The target is molybdenum cofactor biosynthesis protein MoaE from Aggregatilinea, possibly a single domain of it: MGRWVTEDPLLLDPLLLETEDDASGALIVFIGTVRNENDGRPVDGMTYEAHVSLAEKTLADLEAEVVAKFDVRVCRILHRIGALKLGEASVIIVVRGGHRAPAYDASRYAIDELKQRVPIWKEEHYIDGESRYLDGVPLRRKDEAKS

The starting design is a 77-residue minibinder: MTYREAIELFISLLKFLLRIVRKHGNKKQVEELIEIIKAFIKKARKSKKDDPEYIEGLIAQITRIFLKRFGRKNKSF

A model of the two together, with the target as the first chain:
């Protein structure tokens, strides 16, 4: 794991500190979080799997591309992998620049390209399988590979 | 990166993609990915050892194709 992909919980404050820039007047943050449903089915968690070395390279390239393409000074991307609970952040993108319009554009571009280019896959943990059978009482699963 | 590194990364990616679809996909999706992999291996055999960027291009292309065709479960943030 390295600078772009981690199994650790994502924290915004360290990324804001890392990217401090007195020349920037705009800060745009995107945070993707784990939702409690997918396609109408209830979800209680998410697992992200990545081709780590390619994901790291691709995210690094994307950061540089965003700064080169847009009038912004910073693009910092951090993606979490492994098992995540509801509401945990899977990705944080920090963009800093002189003015808000290019910063918004850069942030949108970064997340859209990430979804199209980075080899990170997610698997929803659906409740409605065996666990929903006991209606309102979670089945004890020690997170076996059945999900 | 060097040509050898690009080839190793390409092969590693192909193995990873197949593992993901075998784990999460249905039989039709596995068959579709295998056909795509065969086509990309054929393209890679046309590569030249002084042109690692050609292999890097194949890596980017198959990644985009995979995410578009097999990434419906991974679409949202």
């Amino acid at each position: 794991m390295g600078r772009w992909v981690t199994e650790d919980p994502l924290l915004l404050d360290p990324l804001l500190l890392e990217t401090e820039d007195d020349a920037s007047g705009a800060l745009i943050v995107f945070i993707g979080t784990v939702r409690n449903e997918n396609d109408g089915r209830p979800v209680d968690g998410m697992t992200y799997e990545a081709h780590v070395s390619l994901a790291e390279k691709t995210l690094a390239d994307l950061e540089a591309e965003v700064v080169a393409k847009f009038d912004v000074r910073v693009c910092r991307i951090l993606h979490r992998i492994g098992a995540l609970k509801l509401g945990e952040a899977s990705v944080i993108i920090v963009v800093r620049g002189g003015h808000r319009a290019p910063a918004y554009d850069a942030s949108r571009y970064a997340i859209d390209e990430l979804k199209q280019r980075v080899p990170i896959w997610k698997e929803e943990h659906y409740i409605d399988g065996e666990s929903r059978y006991l209606d309102g009482v979670p089945l004890r699963r020690k997170d076996e590979a059945k999900s | 990166m060097t040509y050898r590194e690009a080839i190793e990364l390409f092969i590693s990616l192909l193995k990873f993609l197949l593992r993901i679809v075998r784990k999460h996909g249905n039989k039709k999706q596995v068959e579709e990915l295998i056909e795509i992999i065969k086509a990309f291996i054929k393209k890679a055999r046309k590569s030249k050892k002084d042109d690692p960027e050609y292999i890097e291009g194949l890596i980017a292309q198959i990644t985009r194709i995979f995410l578009k065709r097999f990434g419906r479960k991974n679409k949202s943030f």

The site on the target spans helical residues such as L54, K57, E113 and K115 to R117, strand residues such as F30, E49, V91 and W121 to E124, and loop residues H51 and P119. All structures and binding outcomes here are computed predictions, not measurements. Every replacement is in the binder, and each mutant is compared with the working design, the best so far.

Q: Binder R64 forms a salt bridge with target E113, hydrogen-bonds to Q116 and lies against the like-charged R117. Loop residue K73 grazes target K122 to E124. What do R64W and K73W do?

A: The mutant scores below the starting design. W64 only brushes target Q116, and W73 only K122. Tryptophan cannot pair with the charge of E113, which probably contributes.

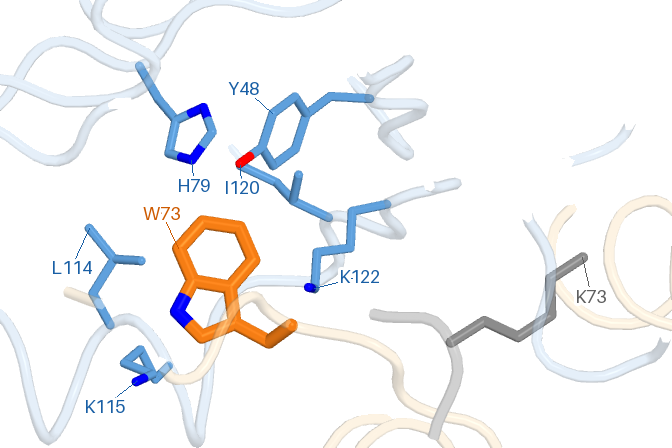
K73W near target Y48, K115 and K122, with the old side chain gray, the new one orange and target residues blue. These views use one predicted model apiece and draw its polar contacts as dashes; the text goes by what most predictions agree on, which may be fewer bonds.

Q: Binder F16 rests on target A50 and H51, while S76 makes a backbone hydrogen bond to target K122. How do F16N and S76W fare?

A: They are expected to hurt badly. The binder moves, N16 keeps only target H51, and W76 loses the bond to K122. Either a lost aromatic surface or added bulk in the tail could be responsible.

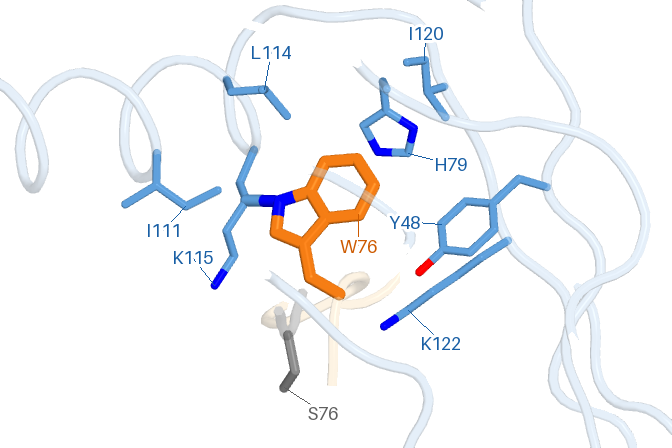
S76W among target Y48, L114, K115 and K122.

Q: Binder V21 has no lasting contact with the target, and K73 only skims target K122 to E124. What comes of V21L with K73N?

A: This mutant scores above the start and becomes the working design. Neither new residue engages the target steadily, though binder E56 gains a salt bridge to target K57 and binder N74 slips off target K122. Any benefit seems indirect, and the contacts do not explain it.

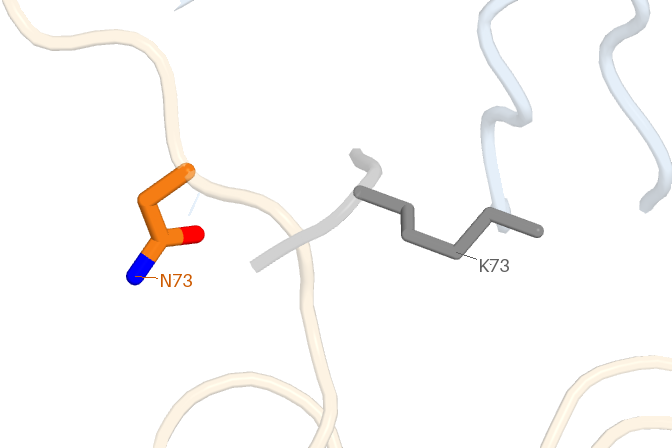
K73N, with no target residue near enough to show.

Q: Binder L67 lies against target Q116 and R117, and N74 now just reaches target K115. What about L67G and N74R?

A: The pair scores far below the working design. G67 only grazes target W121, R74 finds no partner, and binder T63 leaves target P119. Glycine removes a packing side chain and tends to destabilize helices, so it is the likelier cause.

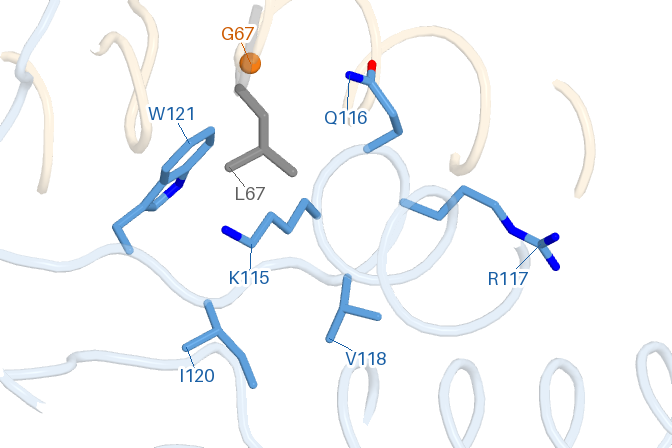
L67G beside target Q116, R117 and W121.

Q: Binder L9 sits on target L54, and R64 holds target E113, Q116 and R117. What happens with L9F and R64G?

A: A large drop is predicted. F9 spreads over target S53, L54 and K57, but G64 loses its hold on the target, and the salt bridge from binder E56 disappears. The wider packing apparently cannot offset losing the arginine, though F9 may carry its own cost.

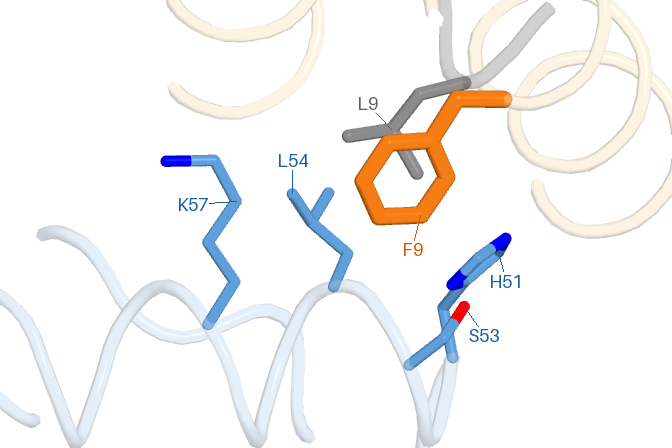
L9F against target S53, L54 and K57.

Q: Binder R19 pairs with target E49, and I59 packs against target L54. Do R19K and I59L matter?

A: The mutant scores about level, and the working design stays. Both new residues only brush the old partners, and binder H24 loses its hydrogen bonds, while binder F16, L17 and L67 gain contact with target W121. The lost contacts may be dispensable, or the gains may balance them.

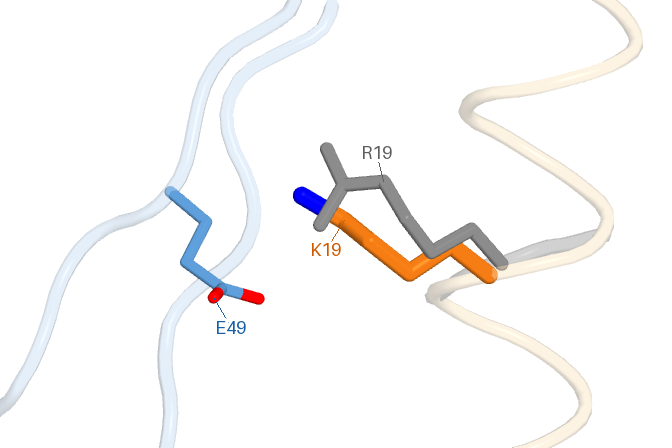
R19K next to target E49.

Q: In the binder's tail, G71 lightly touches target W121, and S76 currently has no regular partner. Where do G71I and S76I land?

A: Far below the working design. I71 packs against target W121 and I76 against F30, I111 and K115, yet binder F70 loses W121. Branched side chains may force the loop into a less favorable shape, so new hydrophobic contacts need not mean improvement.

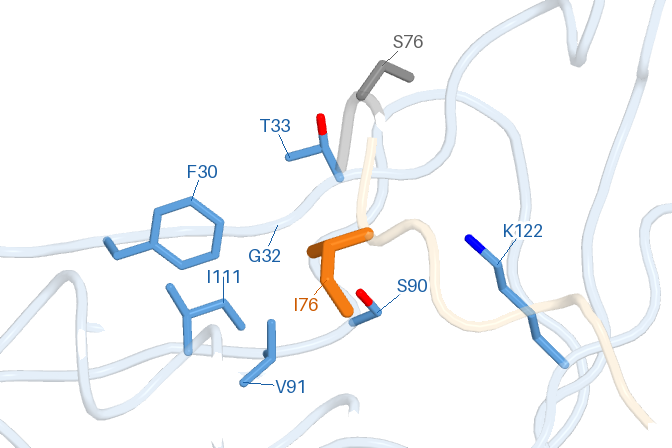
S76I near target F30, V91, I111 and K122.

Q: Binder I20 lies on target E49 and W121, and R64 bridges to target E113. What is the effect of I20F with R64Y?

A: They are expected to hurt greatly. The binder settles differently, with F20 keeping the same partners and Y64 merely skimming target Q116. The salt bridges from binder R19 and E56 also go. Every mutant lacking R64 has fallen, which suggests its charge and reach matter, although it never changes alone.

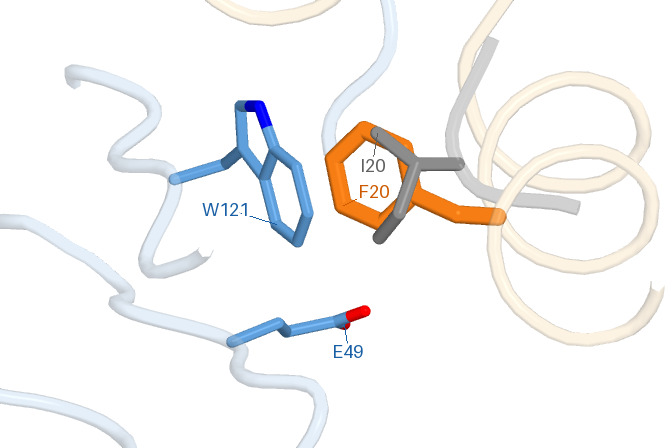
I20F beside target E49 and W121.

Q: Binder F16 covers target A50 and H51, and R72 makes glancing contact with target K122. What follows from F16W and R72K?

A: The mutant scores above the working design and takes its place, carrying V21L and K73N along. W16 keeps the old contacts, extends to target P119 and W121, and hydrogen-bonds to the backbone of A50. Tryptophan's larger ring and NH donor seem well suited to this patch. K72 lies along target W121 and forms salt bridges with E123 and E124, while binder R19 lets go of target E49. Either replacement, or both, could supply the gain.

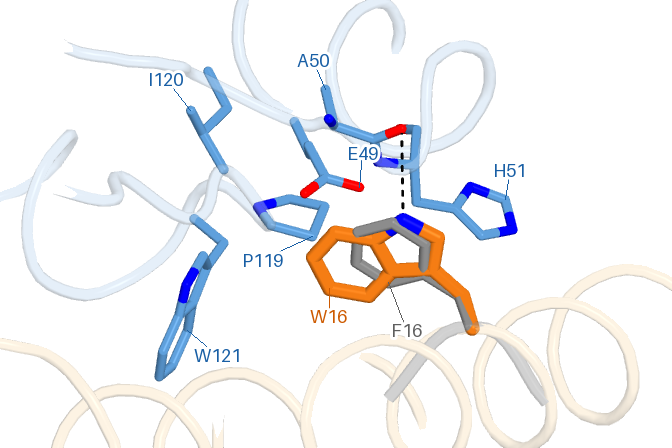
F16W among target A50, H51, P119 and W121.

Q: Binder R19 now has no stable partner, and N73 only brushes target N38 and K122. What do R19K and N73G bring?

A: Little changes in the prediction, so neither is kept. Neither new residue holds the target, and binder F77 loses target V91. Both positions appear peripheral.

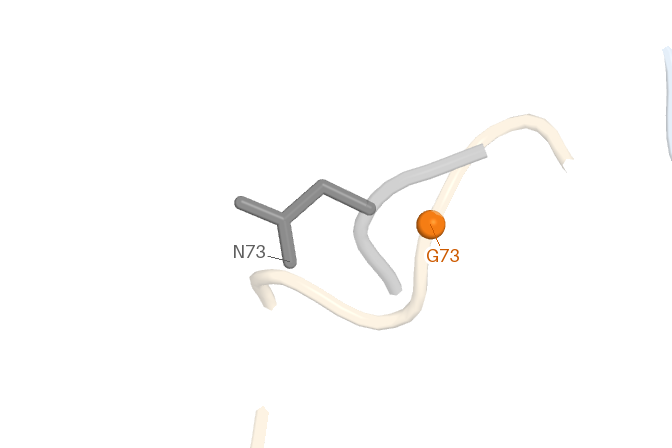
N73G, with no target residue within drawing range.

Q: Binder M1 rests against target K57, and L21 grazes target W121. How does the mutant with M1Y and L21F compare?

A: It scores well below the working design. Y1 stays on target K57 and F21 packs against W121, but binder K72 loses both W121 and its salt bridge to E123. The new ring at 21 may be crowding the lysine out.

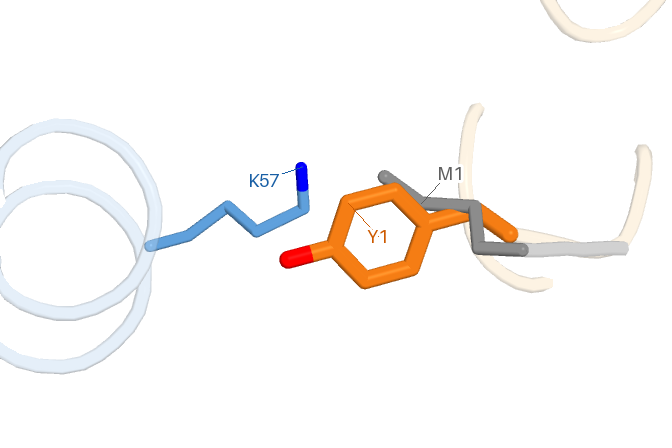
M1Y beside target K57.

Q: Binder S12 hydrogen-bonds to target H51, and K75 just reaches target R35. What should S12P and K75H do?

A: They are expected to hurt substantially. P12 only skims target H51, and H75 brushes K115. Proline lacks serine's hydroxyl and disrupts helical backbone bonding, making it the stronger suspect.

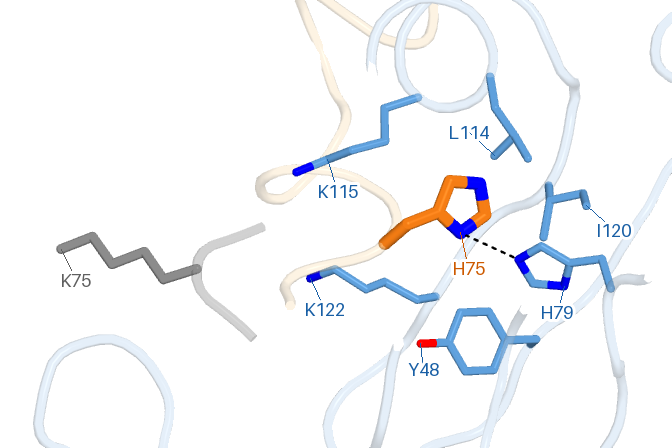
K75H near target Y48, K115 and K122.

Q: Binder L67 leans on target Q116 and R117, and the terminal F77 nestles among target F30, G32, V91 and K115. What results from L67D and F77L?

A: The mutant falls far below the working design. The binder is repositioned, D67 just touches target K115 and Q116, and L77 disengages. Like glycine, aspartate lacks leucine's nonpolar surface, while leucine at 77 may be too small to stand in for the ring.

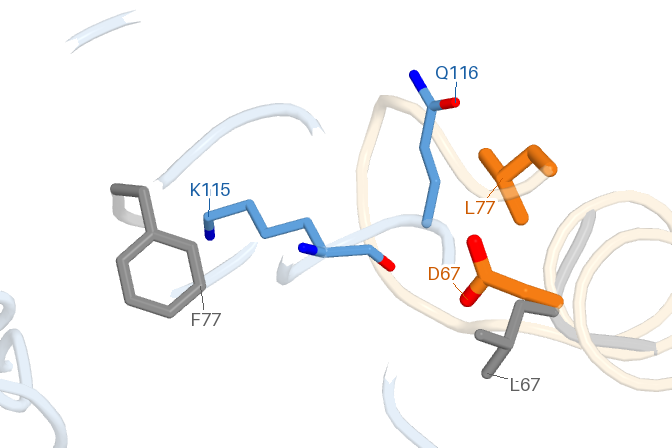
F77L and L67D, with target K115 and Q116.

Q: Binder I20 packs against target E49 and W121, and F77 occupies the patch around target F30. What if I20D and F77D are combined?

A: A steep decline is predicted. D20 puts a negative charge next to target E49. D77 forms a salt bridge with target K115 but gives up F30, G32 and V91, and binder H24 and K72 come off target W121. Repulsion and lost hydrophobic packing probably outweigh the new ion pair.

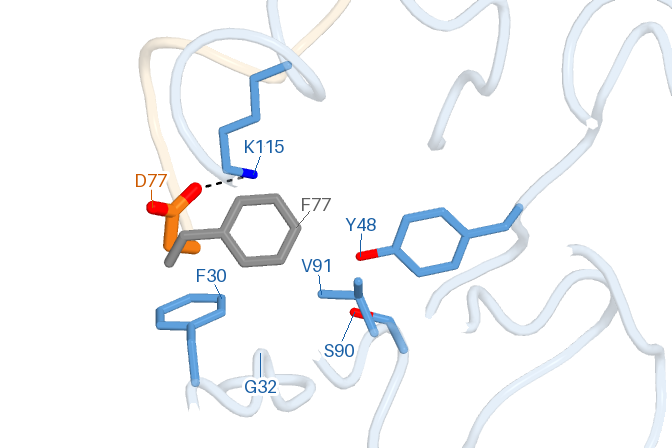
F77D near target F30, V91 and K115.

Q: Binder W16 spans target A50, H51, P119 and W121. H24 hydrogen-bonds to target E49 and E123 and touches W121. How do W16M and H24V perform?

A: They score far below the working design, and no reliable binding arrangement emerges, so new contacts cannot be read. Methionine has no ring or side-chain donor, and valine cannot make histidine's hydrogen bonds, so either may contribute.

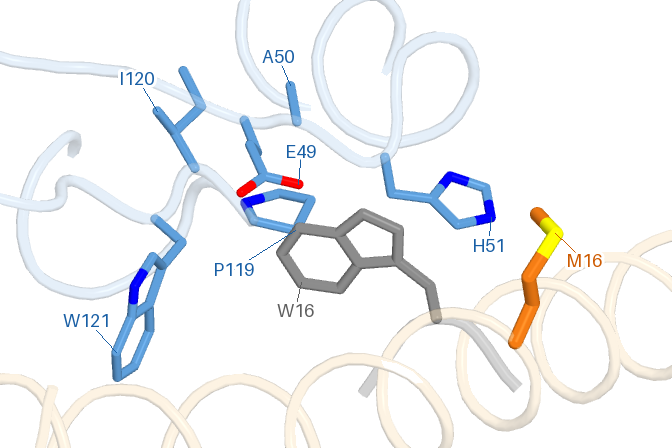
W16M overlaid on the earlier design's pose, near target A50, H51, P119 and W121.

Q: Binder E56 now only grazes target K57, as K75 does target R35. What is the effect of E56Q and K75Q?

A: The mutant scores about even with the working design and is not adopted. Q56 hydrogen-bonds to target K57, and Q75 brushes K115. Neither charge seems essential, which also fits proline being the main problem when S12P accompanies K75H.

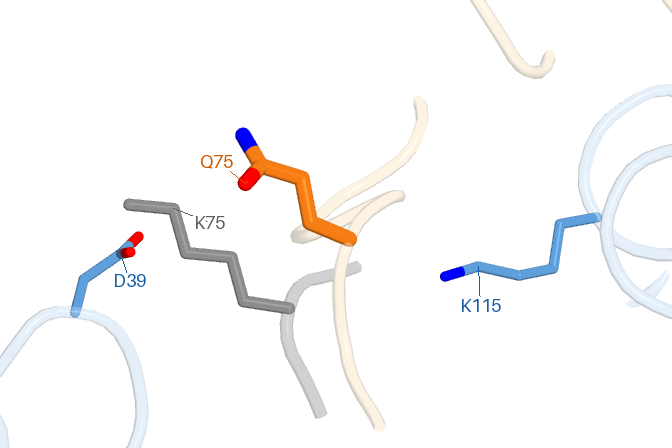
K75Q with target D39 and K115.

Q: Binder L13 packs against target H51 and L54, near where W16 covers target A50, H51, P119 and W121. What do L13Q and W16M do?

A: They are expected to hurt severely, and the binder cannot be placed with confidence. Both mutants containing M16 end this way, pointing to the tryptophan's importance, although a polar glutamine beside target L54 could also be costly.

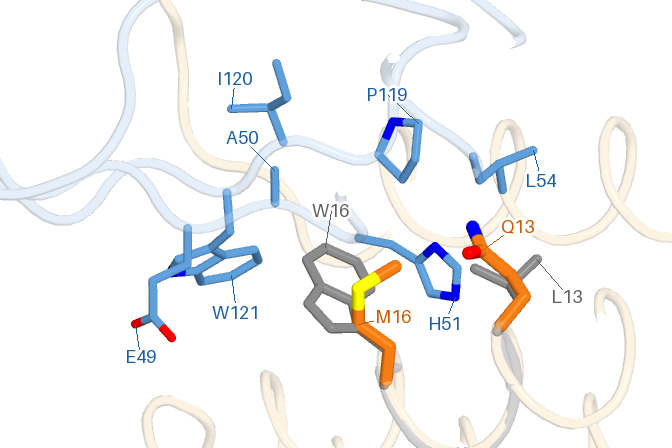
W16M and L13Q overlaid on the earlier design's pose, near target H51, L54 and W121.

The best design overall carries F16W, V21L, R72K and K73N. It scores far above the start, with a confidently predicted interface: MTYREAIELFISLLKWLLRILRKHGNKKQVEELIEIIKAFIKKARKSKKDDPEYIEGLIAQITRIFLKRFGKNNKSF

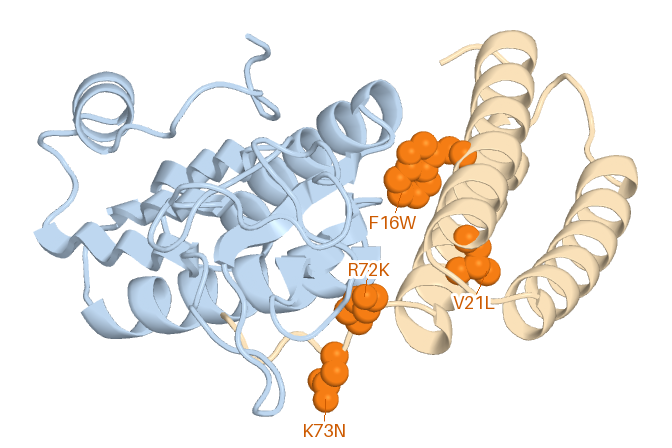
The final complex, with the target pale blue, the binder pale orange and side chains that differ from the start as orange spheres.

Because replacements come in pairs, each position's role is an inference. The predictions favor a large aromatic at binder position 16, best of those tried a tryptophan, covering target H51, P119 and W121 and bonding to the backbone of A50. They favor keeping binder L13 against target L54, I20 against W121, L67 along Q116 and R117, and F77 in the patch by F30 and V91.

Around this packing, the favored polar residues are arginine at 64 for target E113 and Q116, lysine at 72 for E123 and E124, serine at 12 for H51, and perhaps histidine at 24 for E49 and E123. Binder positions 19, 56, 59, 73 and 75 tolerate modest changes.

The predictions argue against glycine or proline at the helical contact positions, aspartate in place of hydrophobic anchors or beside target E49, and extra bulk at binder positions 21, 71 and 76, even where it adds contacts.